Shaping a minibinder for nucleoside 2-deoxyribosyltransferase

The target is a nucleoside 2-deoxyribosyltransferase from Pseudomonadota. Its site is mostly helical, with aromatic and aliphatic side chains beside a group of acidic ones.

Target sequence: MNQPPKLKIYLAGGFNSGWQMQARHELINFEIFDPSSHAIQDPKAYTEWDLNAIEQSDIVLANMEHTNPGGYSLALEVGFAKALSKRIILVDQVVDAQIKKYFEMVRQCSDVVVTNLPAALSLLNSY

Starting 70-residue binder: MDDDDLSEEIYRLAARIVAMLFYIQILKRLLEDLKFSEEQQEDMEEEISDAAEFAGDYFSELVKVVRESN

All structures and outcomes here come from a prediction model and its interface score, not from an experiment. Each mutant is compared with the current lead, initially the starting design. Swaps are always in the binder, and the residues they touch are the target's.

1. Q: What do R16H and D33N do? In the first helix, R16 forms salt bridges with target E48 and E55, hydrogen-bonds to N52 and touches L51 and F80, while D33 hydrogen-bonds to Y102. A: The pair is predicted to diminish binding, and the model cannot place the mutant reliably. Histidine probably lacks the reach and charge to serve both glutamates, though either swap could be responsible.

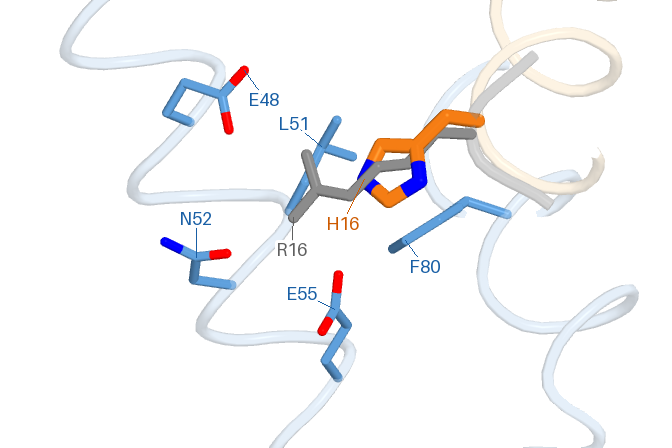
R16H near target E48, N52 and E55, with the old side chain gray, the new one orange and target residues blue. Each close-up shows one of several predicted models, with close polar atoms joined by dashes; only those that persist from model to model count as bonds in the text.

2. Q: How do L34P and Y58Q fare? Loop residue L34 touches target Q98, and Y58, in the second helix, hydrogen-bonds to E48. A: The score is about level, so the lead stays. P34 makes no lasting contact and Q58 only grazes E48, but a new salt bridge from binder K35 to target D96 may compensate.

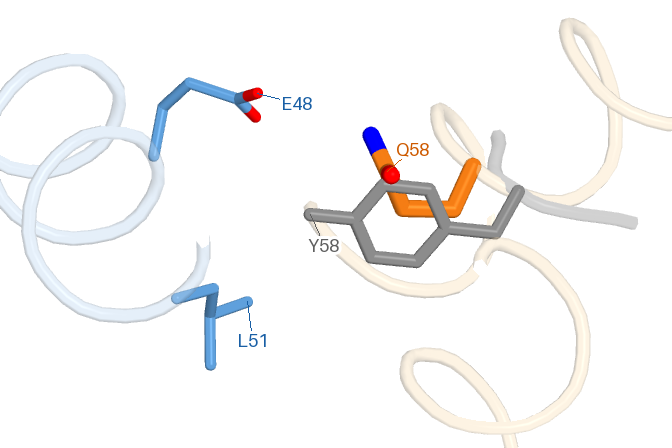
Y58Q beside target E48 and L51.

3. Q: What about R12V and F22M? R12 forms a salt bridge with target E55, and F22 lies against A75, G79 and M105. A: Predicted binding is essentially unchanged, and neither swap is kept. V12 touches E55 and F80, while M22 retains only M105. New nonpolar contact may offset the losses.

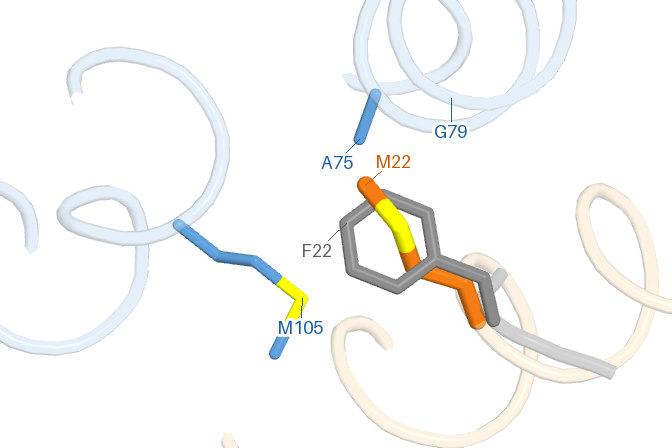
F22M with target A75, G79 and M105.

4. Q: What happens with R12N and F54I? R12 pairs with target E55, and F54, in the second helix, rests on K44 and T47. A: This mutant is superior by the score and becomes the lead. N12 hydrogen-bonds to E55, while I54 keeps both contacts and adds target P43. Binder M20 and D50 also gain contacts, so the helices may sit more snugly, though neither swap can be credited alone.

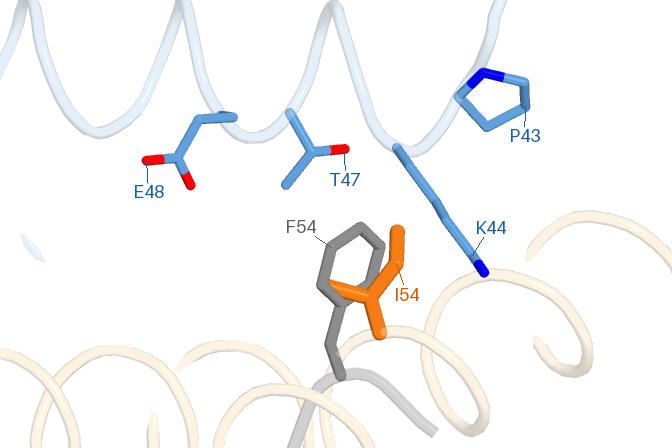
F54I among target P43, K44, T47 and E48.

5. Q: How do A15R and R16K compare? A15 touches target F80, next to R16 and its polar network. A: They are predicted to destabilize the complex. R15 reaches F80, A83 and L84, but binder Y11 loses its hold on A83's backbone and on L84. K16 keeps the E55 bridge and loses E48 and N52, suggesting that charge alone cannot replace arginine's forked tip.

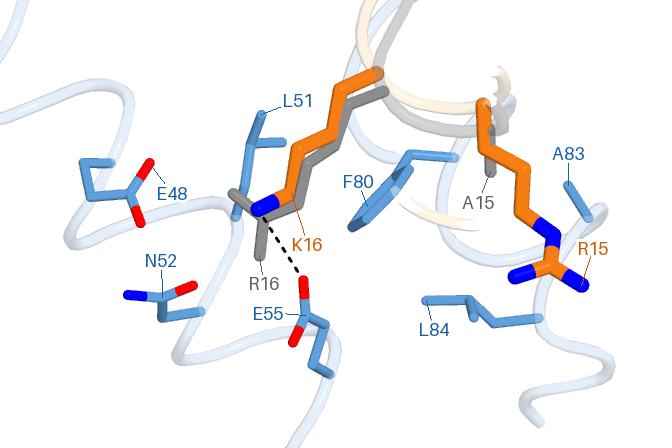
R16K and A15R with target E48, N52, E55, F80, A83 and L84.

6. Q: What follows from L30T and Y58K? L30 sits against target Y72 and Y102, while Y58 hydrogen-bonds to E48 and touches L51. A: Predicted binding is greatly diminished, with no dependable docked structure. Small, polar threonine probably covers the two rings poorly, although the lysine may contribute too.

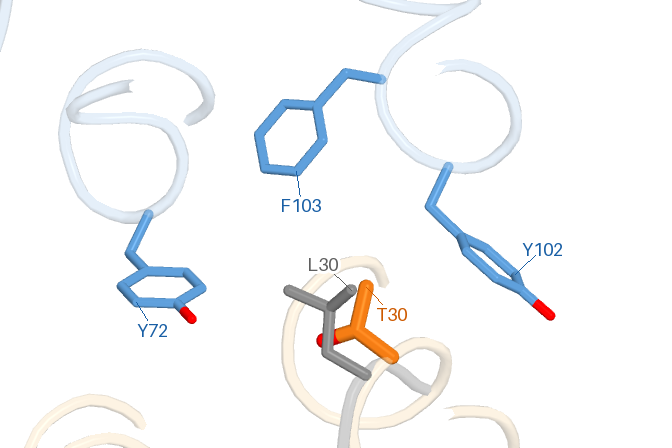
L30T beside target Y72, Y102 and F103.

7. Q: And L27F with D33N? L27 touches target Y72, and D33 both contacts and hydrogen-bonds to Y102. A: The mutant is inferior by the score. Both new residues keep the same partners, so the contacts do not explain the drop.

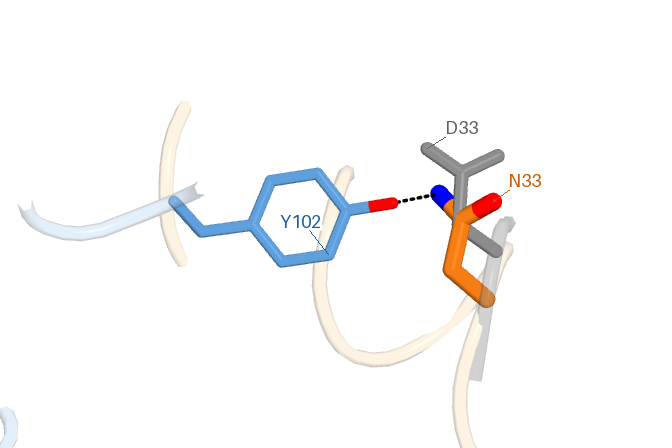
D33N next to target Y102.

8. Q: What if R16H comes with D33M? R16 bridges target E48 and E55, and D33 hydrogen-bonds to Y102. A: The complex is predicted to be strongly destabilized, and its arrangement is uncertain. Methionine cannot reproduce aspartate's hydrogen bond. Still, mutant 7 stayed docked with position 33 changed and neither R16H mutant does, which casts suspicion on histidine.

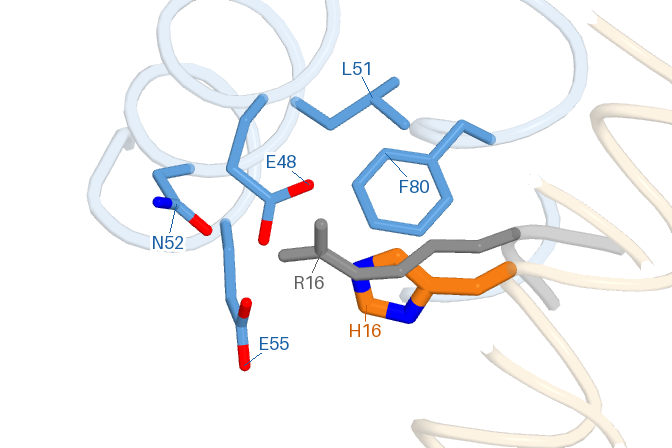
R16H with target E48, L51, N52, E55 and F80.

9. Q: How do Y11F, R16Q and A19M fare? Y11 hydrogen-bonds to the backbone of target A83 and touches L84, while A19 and the glutamate-bridging R16 both touch F80. A: The mutant is far inferior by the score and cannot be placed with confidence. It gives up a hydroxyl and a positive charge while adding bulk near F80, any of which could matter.

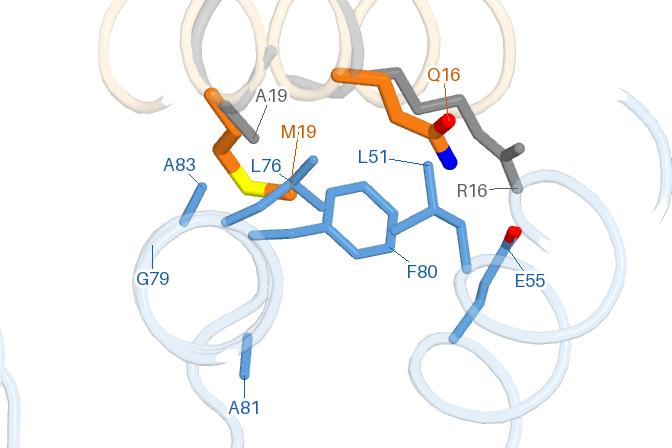
R16Q and A19M, overlaid on the earlier design's pose, near target E55, L76, G79 and F80.

10. Q: What do R29F and Y58S do? R29 leans on target Y102, and Y58 hydrogen-bonds to E48. A: They are predicted to diminish binding sharply, leaving no trustworthy pose. Serine is probably too short to reach E48, but mutant 2 tolerated losing that bond, so F29 may share the blame.

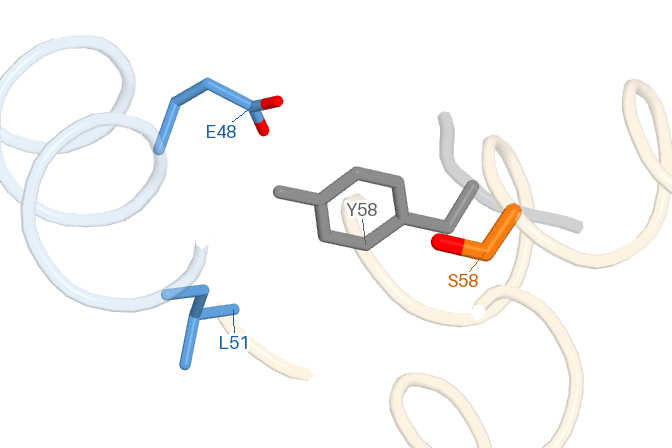
Y58S near target E48 and L51.

11. Q: What about R29E and L30M? Both old residues touch target Y102, and L30 also meets Y72. A: The pair is predicted to boost binding and joins the lead. E29 only brushes Y102, whereas M30 keeps both tyrosines and adds F103. Binder Y23 gains a hydrogen bond to the backbone of target S73. Flexible methionine plausibly fits deeper among the rings, though its effect is not isolated.

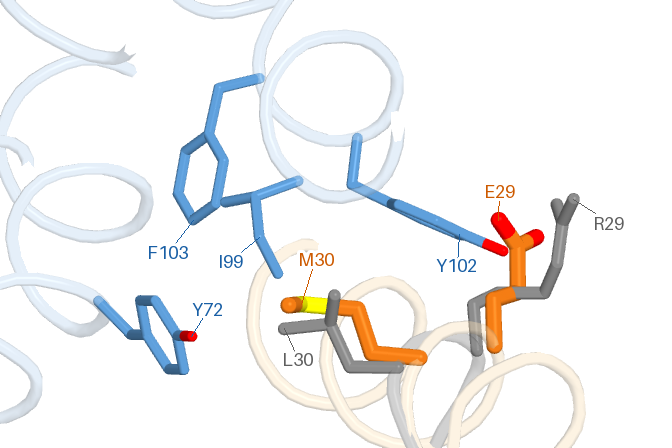
L30M and R29E with target Y72, I99, Y102 and F103.

12. Q: How do M30K and Y58F compare? M30 lies among target Y72, Y102 and F103, and Y58 offers its hydroxyl to E48. A: A large destabilization is predicted, and the model finds no convincing placement. Burying lysine's charge among aromatic rings is a likely cost, and the missing hydroxyl may add to it.

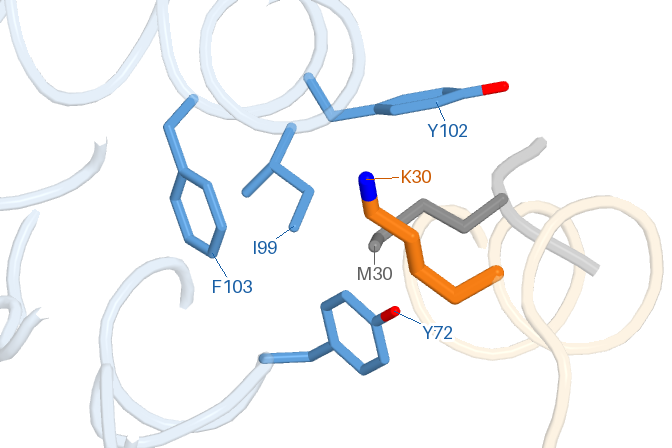
M30K among target Y72, I99, Y102 and F103.

13. Q: What comes of Y23V, L27W and D33T? Y23 touches target Y72, S73 and L76, L27 meets Y72, and D33 bonds to Y102. A: This mutant is much inferior by the score. V23 keeps only L76 and loses the S73 backbone bond, W27 touches Y72 and S73, and T33 retains just the hydrogen bond to Y102. Tryptophan apparently cannot make up for the space that valine leaves empty.

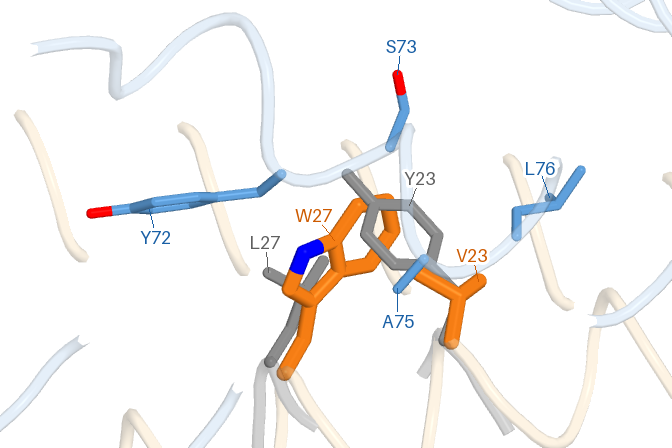
Y23V and L27W beside target Y72, S73, A75 and L76.

14. Q: And N12K, R16K and M30I? N12 hydrogen-bonds to target E55, R16 bridges E48 and E55, and M30 contacts Y72, Y102 and F103. A: Together they are predicted to diminish binding. K12 hardly reaches E55 or F80, K16 again loses E48 and N52, and I30 loses Y72. Thinner contact at both ends of the helix may explain the result.

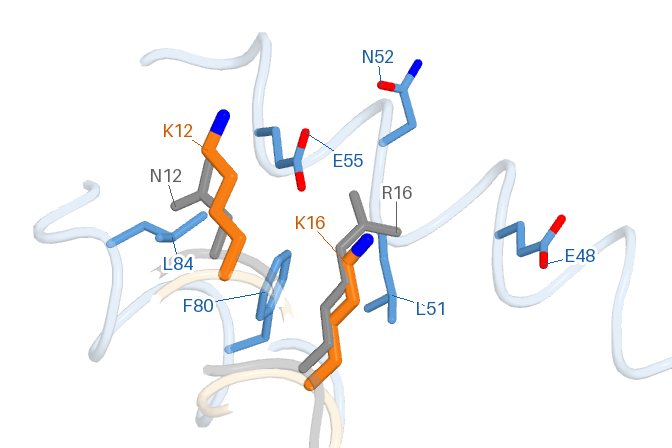
R16K and N12K near target E48, N52, E55 and F80.

15. Q: What happens with R16S, A19F and L34Y? R16 holds the target's two glutamates, A19 faces F80, and L34 touches Q98 and Y102. A: The complex is predicted to be severely destabilized, with no reliable structure. Serine cannot form the salt bridges, and phenylalanine may crowd F80. The part played by Y34 is unclear.

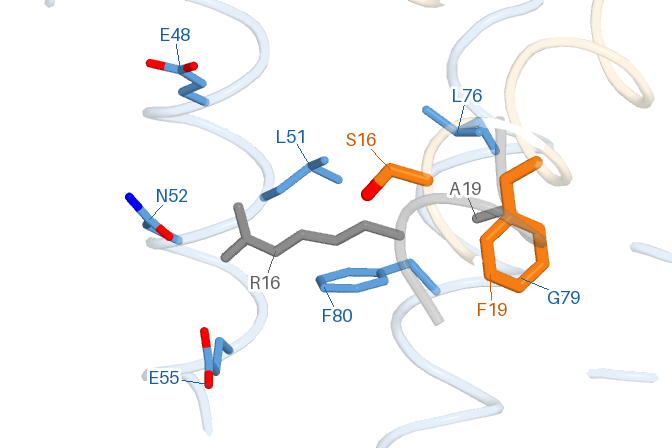
R16S and A19F with target E48, E55, L76, G79 and F80.

16. Q: How do L21Y, K28R and D43Y fare? None of the old residues, two in the first helix and one in the second, consistently touches the target. A: The trio is predicted to stabilize the complex and is carried forward. Y21 and R28 remain out of contact, but Y43 settles against target P69 and G70. Binder I26 gains target F103, while Y23 loses its backbone bond. A flat ring suits a proline and glycine surface, making Y43 the likeliest contributor, though it is not tested alone.

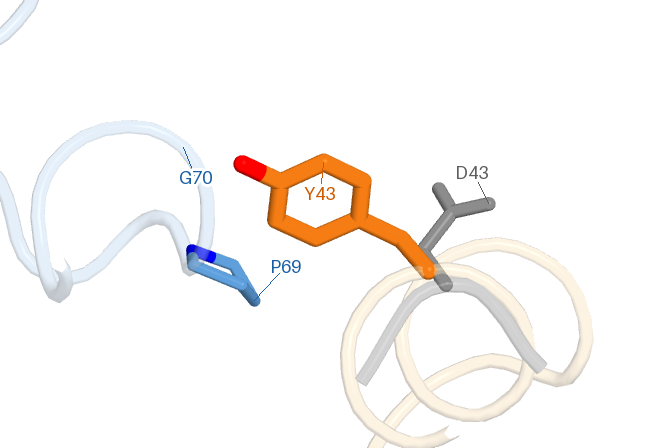
D43Y beside target P69 and G70.

17. Q: What do F36L and M44F do? Binder F36, in the loop, and M44, in the second helix, both touch target P69 and Y72. A: The mutant is inferior by the score, so the lead stands. L36 loses steady contact and F44 keeps only Y72. Binder L27, M30 and Q40 each lose a contact too, suggesting that this corner depends on side-chain shape as well as hydrophobicity.

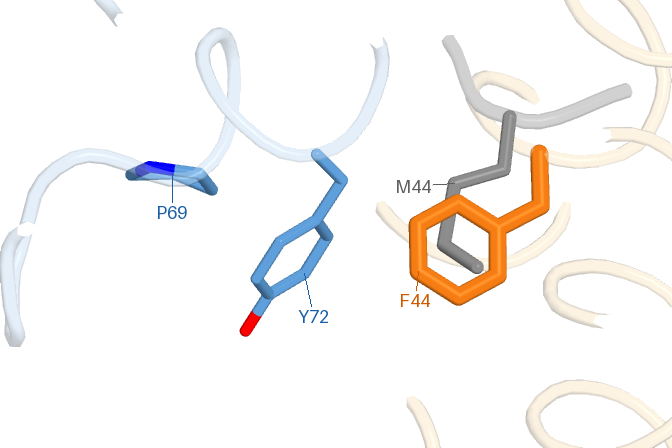
M44F with target P69 and Y72.

The best design is mutant 16, which carries R12N, L21Y, K28R, R29E, L30M, D43Y and F54I. It is far superior to the start by the score, and its modelled interface is confident.

Final sequence: MDDDDLSEEIYNLAARIVAMYFYIQILREMLEDLKFSEEQQEYMEEEISDAAEIAGDYFSELVKVVRESN

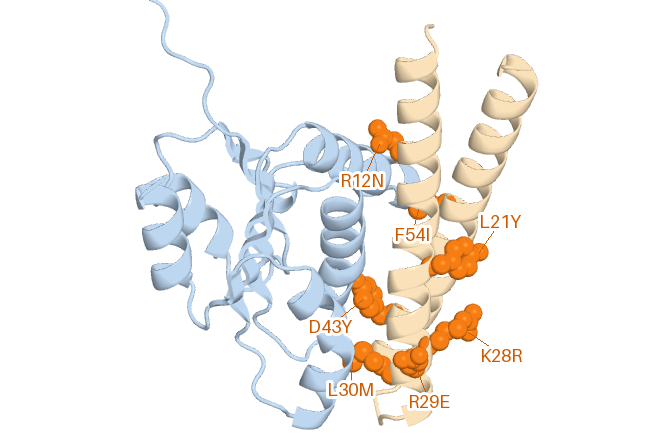
The final complex, with the target pale blue, the binder pale orange and side chains that differ from the start as orange spheres.

What does this target want? The predictions favor arginine at binder position 16, spanning target E48, N52 and E55; every mutant replacing it falls behind, though always alongside other swaps. Nearby they favor tyrosine at 11 for the backbone of target A83, asparagine at 12 for E55, and small residues at 15 and 19 facing F80.

Around target Y72, Y102 and F103, they favor close nonpolar contact from binder Y23, L27, M30, F36 and M44, with D33 hydrogen-bonding to Y102. At the edges, binder Y43 covers target P69 and G70, I54 meets T47, and Y58 bonds to E48. The predictions discourage polar or charged residues at 30, added bulk at 15 or 19, and smaller side chains at 23 or 36.